Nanobody Design Against a Paenibacillus Anti-Anti-Sigma Factor

The starting design is a nanobody that lies across a mostly helical face of its target, an anti-anti-sigma factor from Paenibacillus. All structures and outcomes here are computed, and none has been measured.

Target: MHLQVETVFEESEYTIMLKGLVDYSTIDQFSFHPPEQTSQITLDLSEVEFIDSTGIGTILSVIHYAGERQIGVEFEGLNDATQELFETLGVFKIMEALLRERC

Starting nanobody: EVQLVESGGGLVQPGGSLRLSCAASGGTGDIFYSGWFRQAPGKEREFVAAIVLSSGSTAYADSVKGRFTISADNSKNTAYLQMNSLKPEDTAVYYCAKVSFYSPTDWGQGTLVTVSS

Residues are numbered sequentially along each chain, without an antibody numbering scheme. The binder's CDR1 covers target Leu60, Ser61 and His64, CDR2 meets the helix from Lys93 to Leu98, and CDR3 lies by Gly57. From the framework, Phe37 and Phe47 rest against target Leu89, and Asp62 forms a salt bridge with target Lys93. Every change is made in the binder, and each candidate is compared with the reference, the best design so far.

Problem. What does Pro104→Phe in CDR3 do?

Solution. Predicted binding is essentially unchanged. Proline touches target Ile27, whereas the ring lies against Ser53 and Gly57, apparently an even trade. Pro104 stays.

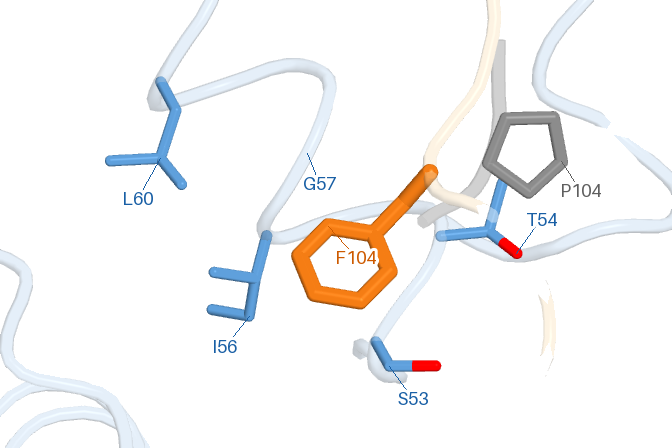
Pro104→Phe near target Ser53 and Gly57, with the old side chain gray, the new one orange and target residues blue. These views use one predicted model apiece and draw its polar contacts as dashes; the text goes by what most predictions agree on, which may be fewer bonds.

Problem. How does Phe32→Trp in CDR1 fare?

Solution. Predicted affinity is lower. Phenylalanine nestles against target Leu60, Ser61 and His64, but the tryptophan candidate cannot be placed reliably. The larger ring may not fit, and Phe32 stays.

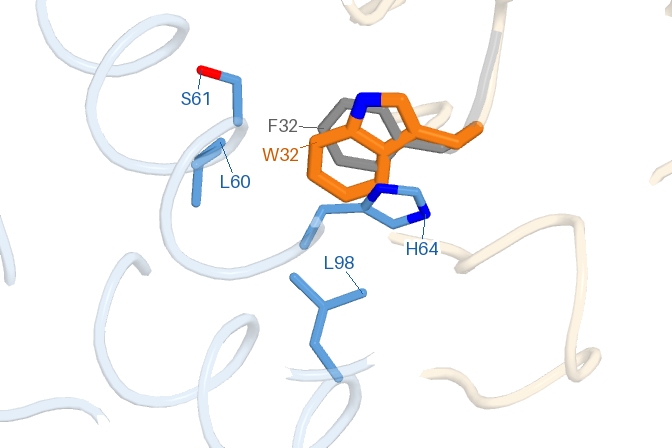
Phe32→Trp, overlaid on the reference pose, with target Leu60, Ser61, His64 and Leu98.

Problem. What about Phe32→Asp?

Solution. The predicted effect is negative, and the pose is uncertain. A short, charged side chain probably cannot replace the ring's cover of target Leu60, so the change is dropped.

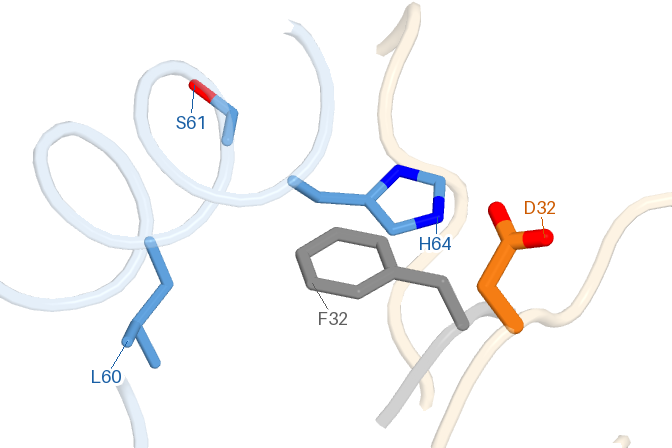
Phe32→Asp beside target Leu60, Ser61 and His64.

Problem. What follows from Tyr33→Lys in CDR1?

Solution. Predicted binding is weaker. Tyrosine contacts target Leu60 and Ile94, while lysine yields no dependable pose. Burying a charge by these hydrocarbon side chains is likely costly. The reference stands.

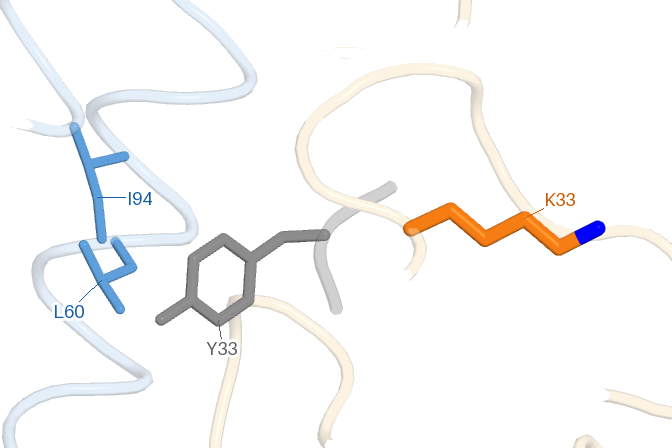
Tyr33→Lys beside target Leu60 and Ile94.

Problem. How does Thr105→Pro in CDR3 compare?

Solution. It reduces predicted binding and leaves the pose unresolved. Threonine hydrogen-bonds to the backbone of target Gly57. Proline has no hydroxyl and restricts the loop, either of which could matter. Thr105 is retained.

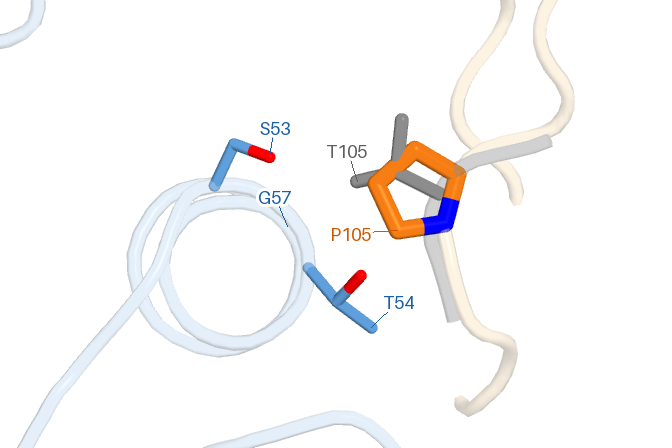
Thr105→Pro with target Ser53, Thr54 and Gly57.

Problem. What happens with Ala50→Lys in CDR2?

Solution. Predicted affinity is lower, with no trustworthy placement. Alanine sits against target Ile94, where a long, charged side chain plausibly lacks room and could also repel target Lys93. Ala50 stays.

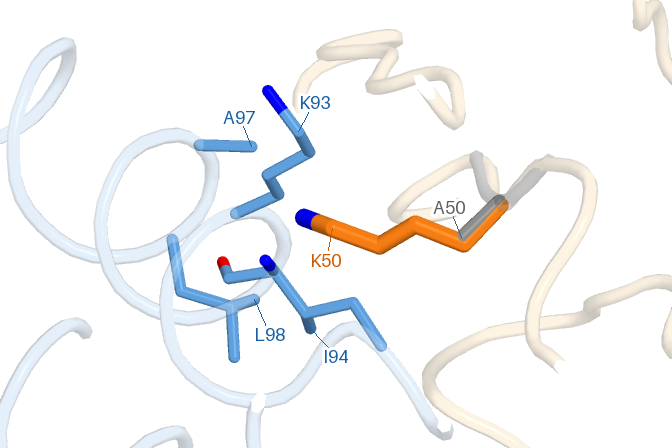
Ala50→Lys, overlaid on the reference pose, with target Lys93, Ile94, Ala97 and Leu98.

Problem. What is the effect of Tyr33→Phe?

Solution. Predicted binding is much stronger. The ring still meets target Leu60 and Ile94, and losing the hydroxyl probably suits this nonpolar patch. Elsewhere, the backbone of binder Thr58 gains a hydrogen bond to target Arg100, and binder Thr105 reaches target Thr54. This candidate becomes the reference.

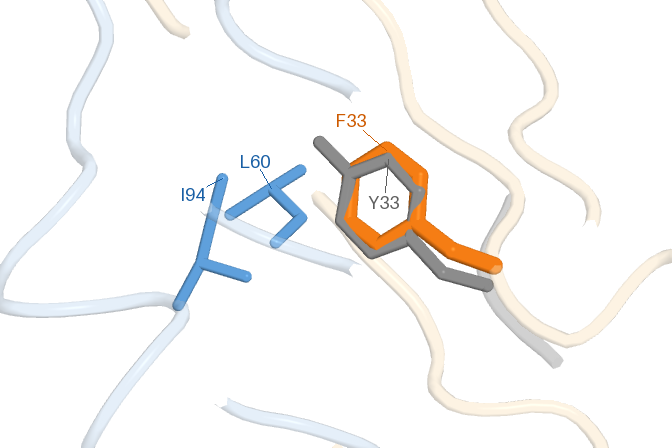
Tyr33→Phe beside target Leu60 and Ile94.

Problem. How do Phe33→Gln, Val52→Ile in CDR2 and Val99→Thr in CDR3 fare together?

Solution. The predicted effect is strongly negative, and no reliable pose emerges. In the reference, Val52 touches target Ala97 and Leu98, and Val99 touches Gly57. Added polarity at binder positions 33 and 99 may be responsible, but the changes cannot be separated. None is kept.

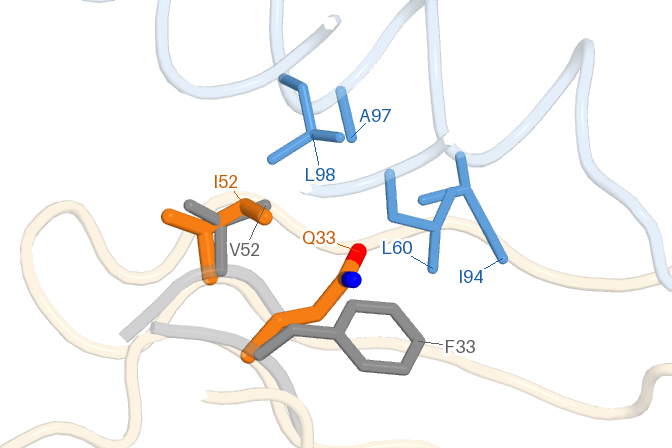
Phe33→Gln and Val52→Ile, overlaid on the reference pose, with target Leu60, Ile94, Ala97 and Leu98.

Problem. What does Phe33→Asp do?

Solution. Predicted binding is reduced. Aspartate gives up target Leu60 and Ile94 and hydrogen-bonds to His64, while binder Phe32 loses its hold on Leu60, Ser61 and His64. The new bond and a contact between binder Glu44 and target Thr88 seem poor compensation. Phe33 stays.

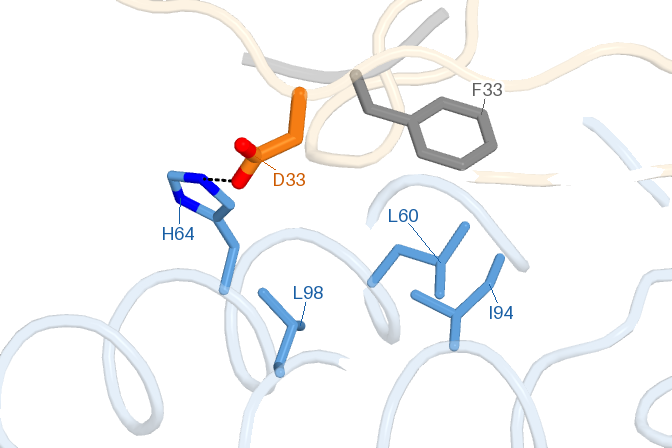
Phe33→Asp with target Leu60, His64, Ile94 and Leu98.

Problem. What comes of combining Phe33→Arg, Ala59→Val in CDR2 and Tyr102→Arg in CDR3?

Solution. Predicted affinity is far lower, and the placement is uncertain. In the reference, Ala59 rests against target Lys93 and Tyr102 only grazes Ser61. Another charge at binder position 33 is a plausible cause, though it is not isolated. All three are discarded.

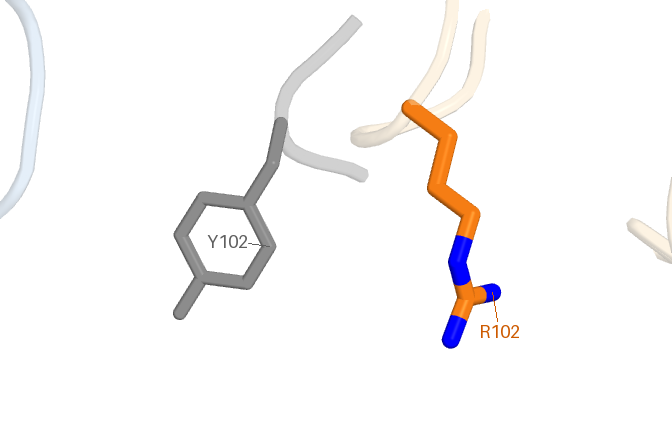
Tyr102→Arg, overlaid on the reference pose, with no target residue near enough to draw.

Problem. How does Ser57→Asn in CDR2 compare?

Solution. Predicted binding is improved. Serine simply touches target Ala97, whereas asparagine contacts both Ala97 and Arg100 and hydrogen-bonds to their backbones. Its amide appears well suited to the end of this helix, where backbone groups are often available. The reference now carries Phe33 and Asn57.

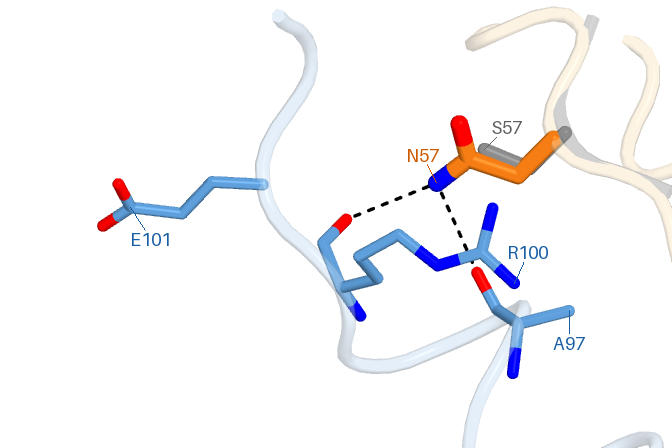
Ser57→Asn with target Ala97, Arg100 and Glu101.

Problem. What do Phe33→Met, Ala59→Tyr and Thr105→Trp do together?

Solution. Predicted binding is much weaker, without a credible pose. In the reference, Thr105 hydrogen-bonds to the backbones of target Ser53, Thr54 and Gly57. Tryptophan may disrupt that network, and tyrosine may crowd target Lys93, but no single change can be blamed. The reference stands.

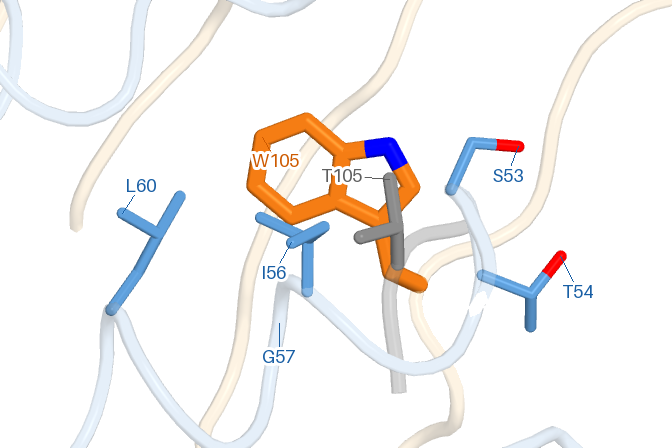
Thr105→Trp, overlaid on the reference pose, with target Ser53, Thr54 and Gly57.

Problem. What about Phe33→Met with Val99→Pro and Tyr102→Gly?

Solution. The predicted effect is positive. Methionine keeps target Ile94 but leaves Leu60, and proline still touches Gly57. Tyr102, which in the reference lies along target Phe30, Ser31 and Phe32, gives way to a glycine whose backbone bonds to target Thr58. Binder Phe101 gains target Phe30 and Thr58 while releasing Tyr65, and binder Pro104 leaves target Ile27. CDR3 seems to reseat, though credit belongs to the set. All three changes enter the reference.

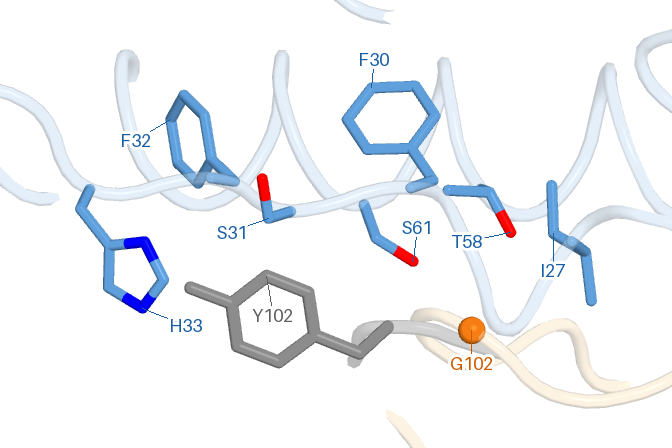
Tyr102→Gly with target Phe30, Ser31, Phe32, Thr58 and Ser61.

Problem. What follows from Ser55→Phe in CDR2?

Solution. Predicted affinity is far lower, and the binder cannot be placed with confidence. Serine sits against target Arg102, and a bulky ring probably fits this polar edge badly. Ser55 is retained.

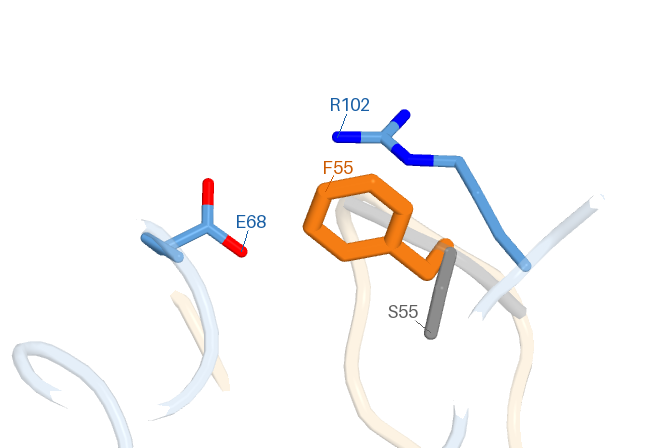
Ser55→Phe, overlaid on the reference pose, with target Glu68 and Arg102.

Problem. How does Phe32→Pro fare?

Solution. Predicted binding is weaker. Of target Leu60, Ser61, His64 and Leu98, all touched by phenylalanine, proline keeps only His64. CDR3 also loses contacts with target Gly57 and Thr58. With the tryptophan and aspartate results, this suggests a site matched to phenylalanine's size and shape. Phe32 stays.

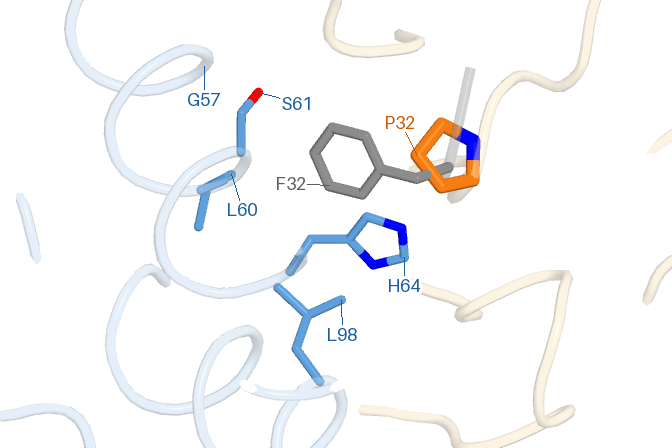
Phe32→Pro with target Leu60, Ser61, His64 and Leu98.

Problem. What is the effect of Asn57→Gly?

Solution. It reduces predicted binding. Glycine merely brushes target Ala97, and the amide's hydrogen bonds disappear. Binder Ser55 shifts from target Arg102 to Glu101, while binder Ser54 and Thr58 lose backbone bonds to target Arg102 and Arg100, respectively. Asn57 appears to anchor the loop and is kept.

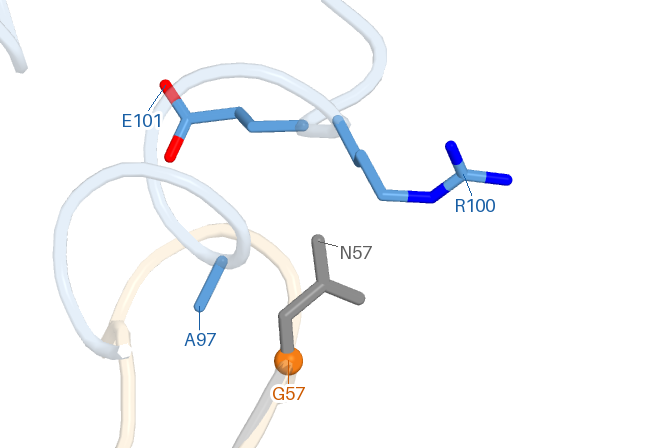
Asn57→Gly with target Ala97, Arg100 and Glu101.

Problem. What does Val52→Ile do alone?

Solution. Predicted affinity is about the same. Both side chains meet target Ala97 and Leu98, so the extra carbon seems tolerated but adds little. Val52 remains.

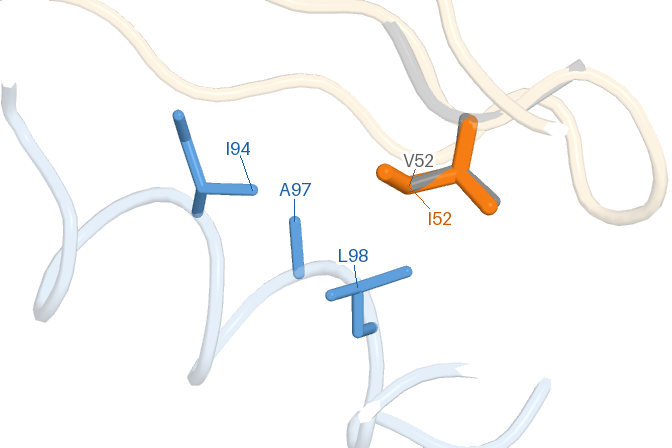
Val52→Ile with target Ile94, Ala97 and Leu98.

Problem. How does Phe101→Tyr in CDR3 compare?

Solution. Predicted binding is roughly unchanged. Phenylalanine contacts target Phe30, Phe32, Thr58, Ser61 and Val62. Tyrosine keeps only Ser61 of these and hydrogen-bonds to His64, while binder Ser54, Pro99 and Gly102 also lose contacts. These shifts do not readily explain the even result. Phe101 stays.

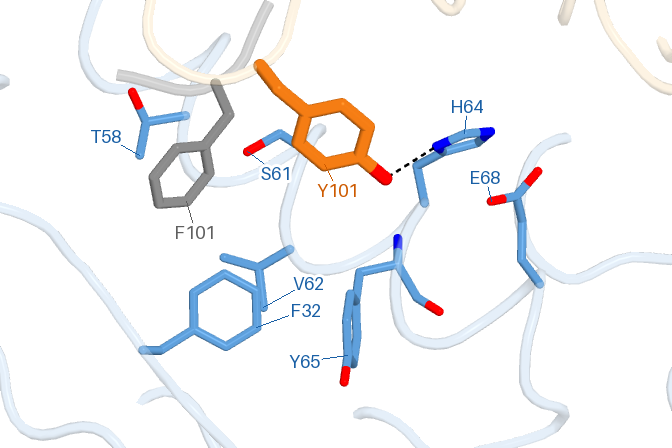
Phe101→Tyr with target Phe32, Thr58, Ser61, Val62 and His64.

The best design overall carries Tyr33→Met, Ser57→Asn, Val99→Pro and Tyr102→Gly. Its predicted binding is much stronger than the starting design's, and its interface is modelled with confidence.

Final nanobody: EVQLVESGGGLVQPGGSLRLSCAASGGTGDIFMSGWFRQAPGKEREFVAAIVLSSGNTAYADSVKGRFTISADNSKNTAYLQMNSLKPEDTAVYYCAKPSFGSPTDWGQGTLVTVSS

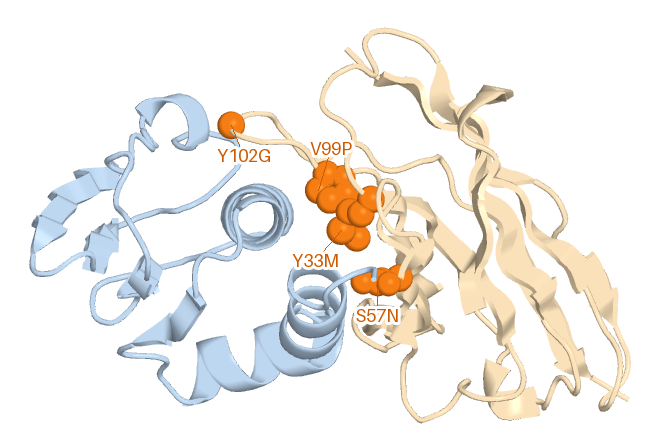
The final complex, with the target pale blue, the binder pale orange and side chains that differ from the start as orange spheres.

The predictions favor nonpolar cover for target Leu60, Ile94 and Leu98. That means phenylalanine at binder position 32, phenylalanine at 33 (or methionine alongside Pro99 and Gly102), a small alanine at 50, and valine or isoleucine at 52. Binder position 101 accepts phenylalanine or tyrosine by target Ser61. Framework Phe37, Phe47, Asp62 and Trp107 also contact the target, though their contributions are untested.

At the edges, the predictions favor compact polar residues in the binder: Asn57 for the backbones of target Ala97 and Arg100, Ser55 beside target Arg102, and Thr105 by target Ser53 and Thr54. They argue against charge at binder positions 32, 33 and 50, tryptophan at 32, phenylalanine at 55, glycine at 57, and proline at 32 or 105.